Biochemist: A helix-borne tryptophan stands out in this site on an actinomycete nitroreductase.

The target is: MTSIGARALRTRWFVRSPIPLFRAGLGFLFGGRLLLLQHTGRKSGEPRYVALETVERPDLNRVIIASGFGRSSQWFRNLQADPRCRVWIGFDRDRPATARVLTPQESVAVLDRYRREHPKAYAELAGVIEESTGLPIDQIPYLELTLDR

The starting antibody Fv is: VH: DVQLQESGPSLVKPSQTLSLTCSVTGDSISSDAWSWIRKFPGNRLEYMGYVFSKRVIFYNPSLKSRISITRDTSKNQYYLDLNSVTTEDTATYYCANGKLDYWGQGTLVTVSA VL: DIVLTQSPATLSVTPGNSVSLSCRASQSVNHDLHWYQQKSHESPRLLIKFVSQLLSGIPSRFSGSGSGTDFTLSINSVETEDFGMYFCQQSYDQPFTFGGGTKLEIK

Predicted complex (target, then binder):
Amino acid sequence: MTSIGARALRTRWFVRSPIPLFRAGLGFLFGGRLLLLQHTGRKSGEPRYVALETVERPDLNRVIIASGFGRSSQWFRNLQADPRCRVWIGFDRDRPATARVLTPQESVAVLDRYRREHPKAYAELAGVIEESTGLPIDQIPYLELTLDR
Amino acid sequence: DVQLQESGPSLVKPSQTLSLTCSVTGDSISSDAWSWIRKFPGNRLEYMGYVFSKRVIFYNPSLKSRISITRDTSKNQYYLDLNSVTTEDTATYYCANGKLDYWGQGTLVTVSA
Amino acid sequence: DIVLTQSPATLSVTPGNSVSLSCRASQSVNHDLHWYQQKSHESPRLLIKFVSQLLSGIPSRFSGSGSGTDFTLSINSVETEDFGMYFCQQSYDQPFTFGGGTKLEIK
Repeated sequence: MTSIGARALRTRWFVRSPIPLFRAGLGFLFGGRLLLLQHTGRKSGEPRYVALETVERPDLNRVIIASGFGRSSQWFRNLQADPRCRVWIGFDRDRPATARVLTPQESVAVLDRYRREHPKAYAELAGVIEESTGLPIDQIPYLELTLDR
Repeated sequence: DVQLQESGPSLVKPSQTLSLTCSVTGDSISSDAWSWIRKFPGNRLEYMGYVFSKRVIFYNPSLKSRISITRDTSKNQYYLDLNSVTTEDTATYYCANGKLDYWGQGTLVTVSA
Repeated sequence: DIVLTQSPATLSVTPGNSVSLSCRASQSVNHDLHWYQQKSHESPRLLIKFVSQLLSGIPSRFSGSGSGTDFTLSINSVETEDFGMYFCQQSYDQPFTFGGGTKLEIK
């Protein structure tokens, strides 16, 4: 549990590990702003898990996330090597998905909407990103996860 | 079909602990998370919290150090303890599952001197 | 906490007519908004999850729409069994919160 979303979760709910609740299909109980991502370890081939905050949910089959540790984060690098992944979000459990890195233009648009619609969540995420990376929220990668049927 | 039923006292004195039991039938409580919700006079509903395991619990910050939600898998029951109650804690108390699609019938608890 | 404001507080309708119930959130809850019905002396019943997804067994005359901060529950051709209280609930952020309710009653 090394993601920015996991750190924020522990601070707010006194939870040591959210993974068991997510795998039971109940991860929405942490709030619909959080998801669990399963990605493939690029060296081991083993499934890896990270809890992440949603930045935007355009519809029930798409979600935007941030690589809060920047380009060096292990889950980000794993998704670059293999964009296929699995997502637990809301009442959805173990849904197949595909990751796509957003362009800078797309990222700016997403951040503008996020700040307007979720100002407290934006401030929390920006603070955690700066503490972890020293970067402003607009200088980390953003990805769109597209969930299969 | 999952069924839930609340039980406990209907009258509690101020400063005491309100203790309720939810008995669950039709499924093992280890397979879900279990919530408490209360409805005040005037139809205001408040989500109190949930328990999933000893280490995965949520309590509404408004209830903070007063609330405890625990479970007993051998009895297939889970519990609410609310300490130091006042008349403002008078409400109908409901147990419900994690997705809030199965609810008990509710039990009215009055806090009165 | 995210405040959900329901309006009107009471809605009187003749059976056969259609109605819409409003729920407005103090901040965006994305699509994490659900609707419950509560009849007298009963517990709440989940009708619609995630804005527009009807639960199994809920009549198709019920529908939901909206996103972000502004949400609507619609009932086409209200039937006598539909009278009661209706609550919205958000699951975007803890603590989960409920609206103050709309009472649907016979005109």

Structural biologist: Every structure and outcome here is computed, not measured. Numbering is sequential along each chain; residues without a heavy-chain or light-chain label are the target's.

Biochemist: How is predicted binding affected by glutamine in place of light-chain His31, which touches Leu60, and tryptophan in place of light-chain Phe96, which touches Phe28 and Leu29?

Structural biologist: Positively, so this becomes the template for further edits. The CDR-L1 glutamine hydrogen-bonds to Pro58's backbone and meets Asp59 and Leu60; the CDR-L3 tryptophan rests against Phe28. Either could explain the gain.

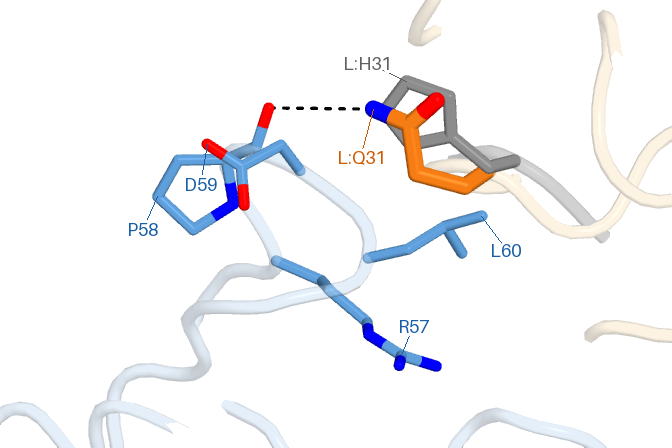
Glutamine (orange) in place of light-chain His31 (gray), with target residues Arg57 to Leu60 (blue). Throughout, dashed lines are the polar contacts of just the one model drawn; some don't hold up in repeat predictions, and the text doesn't count them.

Biochemist: Would valine in place of heavy-chain Asp32, which grazes Phe28, and tyrosine in place of light-chain Asp93, salt-bridged to Arg33, raise or lower predicted binding?

Structural biologist: Lower it sharply, with no reliable pose. Losing the charge pair may contribute.

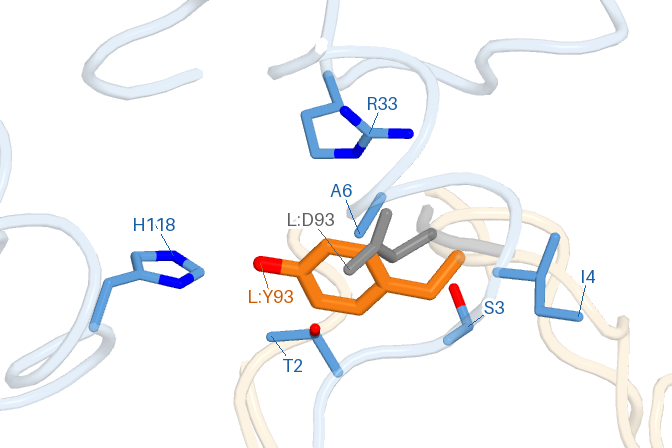
Tyrosine in place of light-chain Asp93, with Arg33 and His118.

Biochemist: In CDR-H2, does binding improve with arginine in place of heavy-chain Tyr50, against Leu29, and lysine in place of heavy-chain Arg55, near the like-charged Arg16?

Structural biologist: No, predicted binding declines steeply, and the binder's placement is uncertain. A charge probably suits the greasy leucine poorly, though neither edit is isolated.

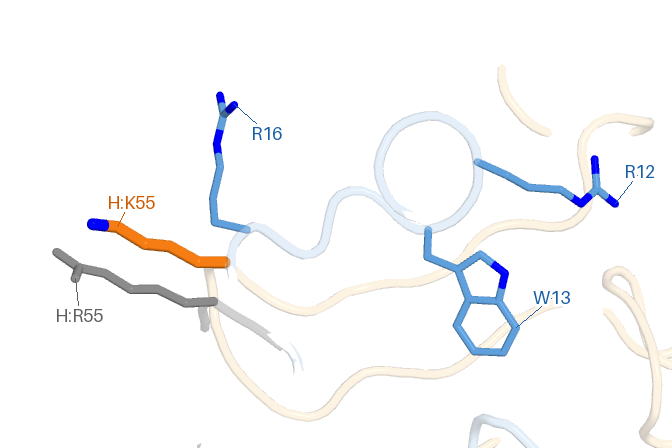
Lysine in place of heavy-chain Arg55, with Arg12, Trp13 and Arg16.

Biochemist: Does leucine in place of light-chain Gln94, hydrogen-bonded to Leu29's backbone, tighten or loosen the modelled complex?

Structural biologist: It tightens it and joins the template. Leucine lies against Trp13, whose broad ring plausibly prefers a nonpolar neighbour. Heavy-chain Tyr50 gains hydrogen bonds to Trp13 and Leu29's backbone, and heavy-chain Arg55 gains one to Phe14's backbone.

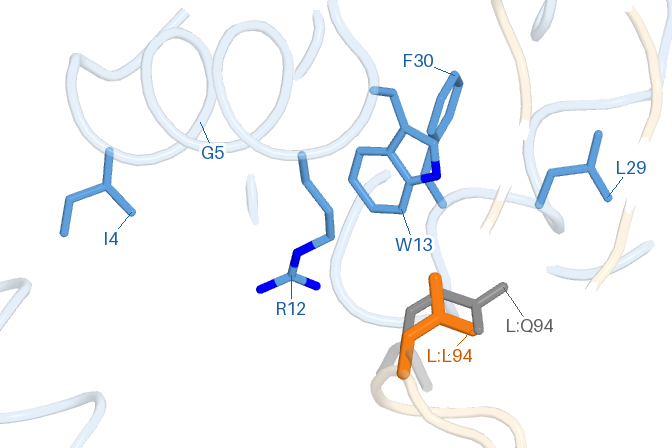
Leucine in place of light-chain Gln94, with Trp13, Leu29 and Phe30.

Biochemist: How does predicted binding respond to threonine in place of heavy-chain Ile57, which brushes Trp13, and glycine in place of light-chain Leu94, packed against that ring?

Structural biologist: Very negatively. Neither newcomer keeps a consistent contact, and heavy-chain Tyr50 loses its bond to Trp13. Uncovering that ring is a likely cost.

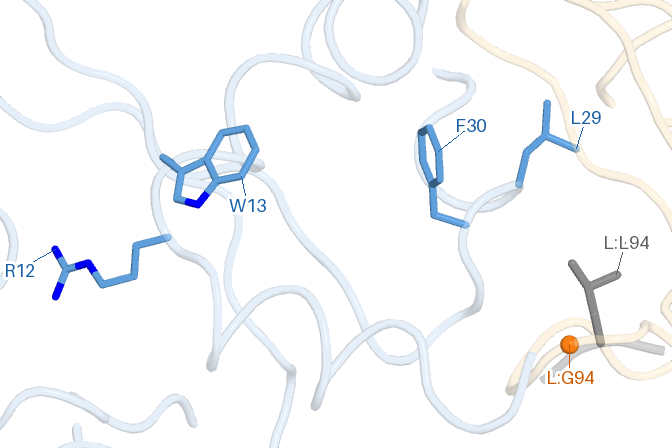
Glycine in place of light-chain Leu94, with Arg12 and Trp13.

Biochemist: Heavy-chain Lys99, in CDR-H3, touches Phe28 and Phe91; light-chain Trp96 now touches Phe28 and Leu29. Would threonine in place of the lysine and isoleucine in place of the tryptophan raise or lower expected binding?

Structural biologist: Lower it greatly, and no dependable pose emerges. Shorter, branched side chains may fail to reach those rings.

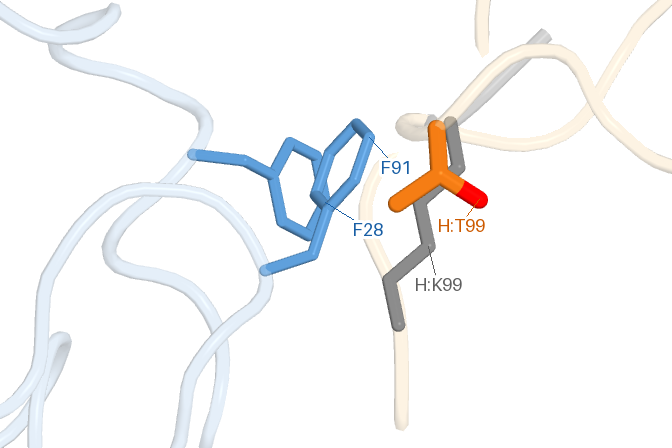
Threonine in place of heavy-chain Lys99, with Phe28 and Phe91.

Biochemist: Is binding improved by tryptophan in place of light-chain Asp32, which skims Gly32, and glutamate in place of light-chain Asp93, Arg33's partner?

Structural biologist: No, predicted binding falls heavily. Glutamate keeps the charge, so its length or the tryptophan's shape may be responsible; the pose is too uncertain to tell.

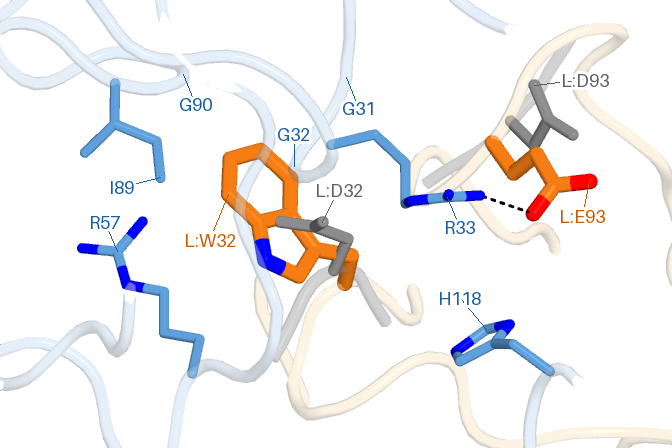
Tryptophan and glutamate in place of light-chain Asp32 and Asp93, with target Gly32, Arg33 and Arg57.

Biochemist: Does the modelled complex tighten or loosen with arginine in place of heavy-chain Tyr50, bonded to Trp13 and Leu29, and alanine in place of heavy-chain Gly98, just reaching Phe28?

Structural biologist: It loosens drastically, without a settled pose. Both steps containing this arginine fare badly, which casts suspicion on it, although each includes another edit.

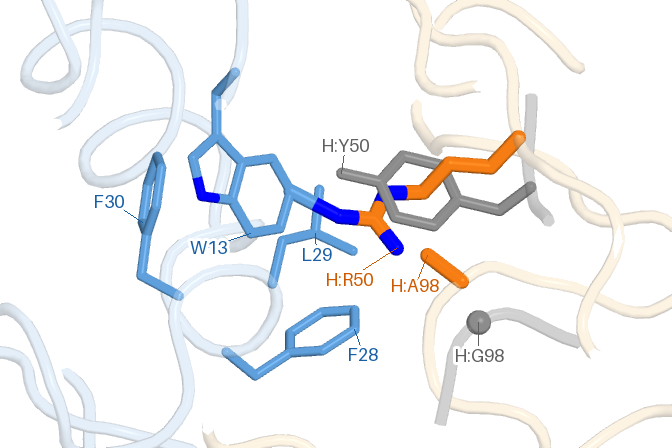
Arginine and alanine in place of heavy-chain Tyr50 and Gly98, with target Trp13, Phe28 and Leu29.

Biochemist: In CDR-L2, how is predicted binding affected by tyrosine in place of light-chain Phe50, which covers Leu60, Gly90 and Phe91?

Structural biologist: It isn't, really, so the template stays. Tyrosine keeps that packing and hydrogen-bonds to Phe91's backbone, while heavy-chain Arg55 loses its bond to Phe14. The new bond may merely repay the cost of shedding water.

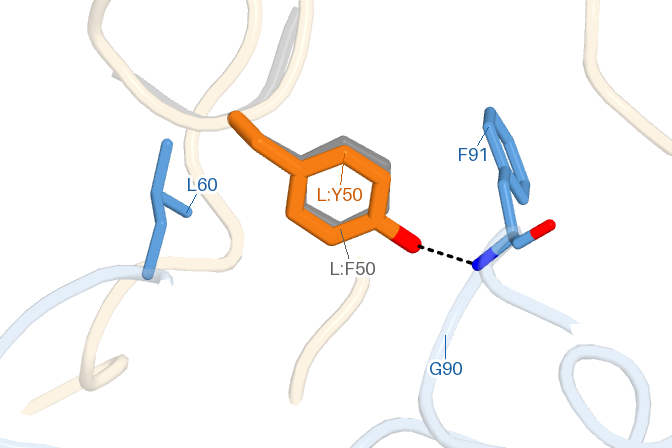
Tyrosine in place of light-chain Phe50, with Leu60, Gly90 and Phe91.

Biochemist: Would threonine in place of heavy-chain Ile57, at Trp13's edge, raise or lower predicted binding on its own?

Structural biologist: Lower it. Threonine makes no lasting contact, and both heavy-chain Tyr50's bond and light-chain Leu94's packing with Trp13 disappear, so isoleucine may support its neighbours. The larger drop earlier suggests the accompanying glycine adds its own cost.

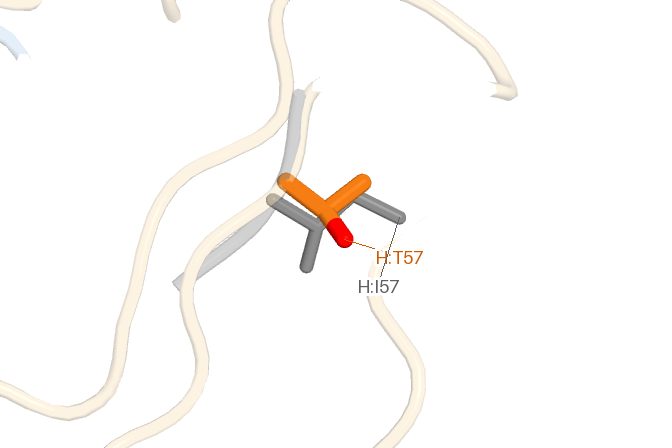
Threonine in place of heavy-chain Ile57, with no target residue near enough to draw.

Biochemist: Does binding improve with tryptophan in place of light-chain Phe50, over Leu60, Gly90 and Phe91, and isoleucine in place of light-chain Leu94, against Trp13?

Structural biologist: No, predicted binding declines severely. Both keep their partners and isoleucine adds Arg12, but light-chain Gln31 loses its hold on Arg57, and heavy-chain Arg55 its bond to Phe14. The edited residues' own contacts don't explain the drop.

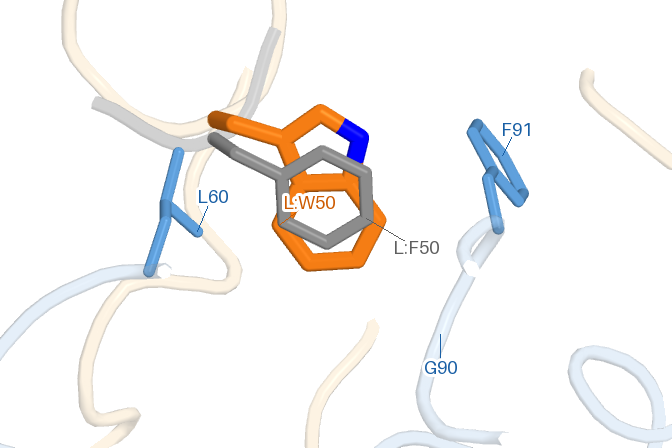
Tryptophan in place of light-chain Phe50, with Leu60, Gly90 and Phe91.

Biochemist: Heavy-chain Phe52 touches Leu21 and Leu26; light-chain Tyr92 touches Arg33 and His118 and pairs backbones with Gly32. Do serine in place of the phenylalanine and asparagine in place of the tyrosine tighten or loosen the modelled complex?

Structural biologist: They loosen it greatly, leaving no trustworthy pose. Small polar groups probably cannot replace the packing of two aromatic rings.

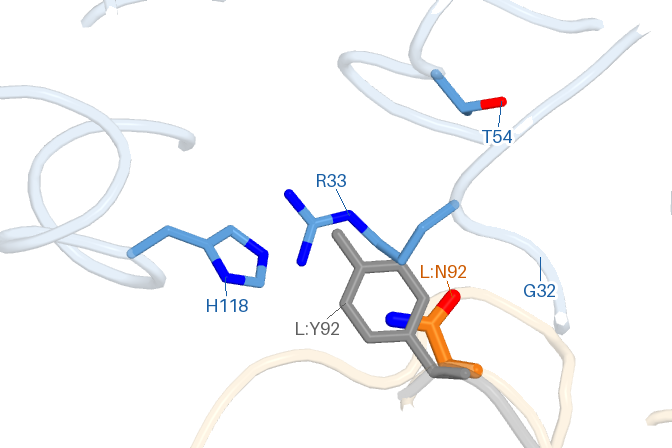
Asparagine in place of light-chain Tyr92, with Gly32, Arg33 and His118.

Biochemist: How does tryptophan in place of light-chain Asn30, which rests against Arg57, affect predicted binding?

Structural biologist: Very negatively. It spreads across Thr54 to Arg57, but light-chain Lys49 loses Phe91 and light-chain Phe50 loses Gly90. Its bulk may lever the binder off that loop.

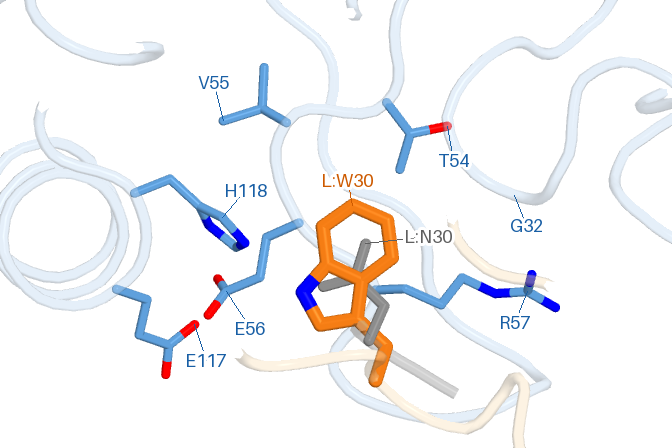
Tryptophan in place of light-chain Asn30, with Thr54 to Arg57.

Biochemist: Would tyrosine in place of light-chain Asp32, scarcely contacting Gly32, and tryptophan in place of light-chain Tyr92, against Gly32, Arg33 and His118, raise or lower expected binding?

Structural biologist: Raise it, and both enter the template. Tyrosine lies against Gly32 and Arg57, hydrogen-bonding to the latter. Tryptophan keeps the backbone bond to Gly32 and trades His118 for Thr54, while light-chain Asn30 gains Glu56 and a bond to Arg57's backbone. Fuller packing around Arg57 may explain it, though neither edit earns sole credit.

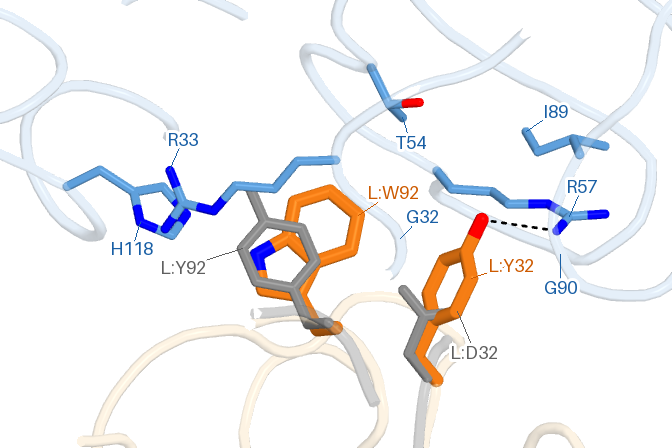
Tyrosine and tryptophan in place of light-chain Asp32 and Tyr92, with target Gly32, Thr54 and Arg57.

Biochemist: Which design comes out best?

Structural biologist: That one, with light-chain Gln31, Tyr32, Trp92, Leu94 and Trp96. It is predicted to bind far better than the start: VH: DVQLQESGPSLVKPSQTLSLTCSVTGDSISSDAWSWIRKFPGNRLEYMGYVFSKRVIFYNPSLKSRISITRDTSKNQYYLDLNSVTTEDTATYYCANGKLDYWGQGTLVTVSA VL: DIVLTQSPATLSVTPGNSVSLSCRASQSVNQYLHWYQQKSHESPRLLIKFVSQLLSGIPSRFSGSGSGTDFTLSINSVETEDFGMYFCQQSWDLPWTFGGGTKLEIK

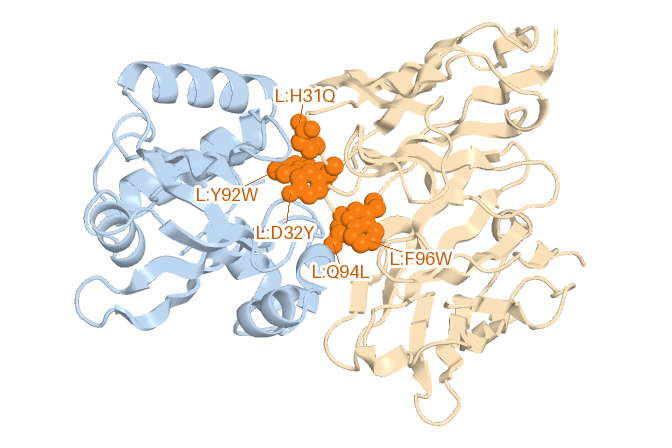
The final complex, with the target pale blue, the binder pale orange and changed side chains as orange spheres.

Biochemist: What does this target want from a binder?

Structural biologist: The predictions favor nonpolar cover for its hydrophobic patch: light-chain Leu94 on Trp13, aromatic heavy-chain Tyr50 and Phe52 on the target's leucines, light-chain Trp96 on Phe28, and the long heavy-chain Lys99 between Phe28 and Phe91. Phenylalanine or tyrosine serves at light-chain position 50.

Along the target's loops, they favor hydrogen bonds from light-chain Gln31 and Tyr32, an aromatic light-chain residue 92 against Gly32, and light-chain Asp93 paired with Arg33.

They disfavor tryptophan at light-chain position 30 and threonine at heavy-chain position 57. Judging only from paired edits, they also disfavor shrinking the packing residues or putting arginine at heavy-chain position 50.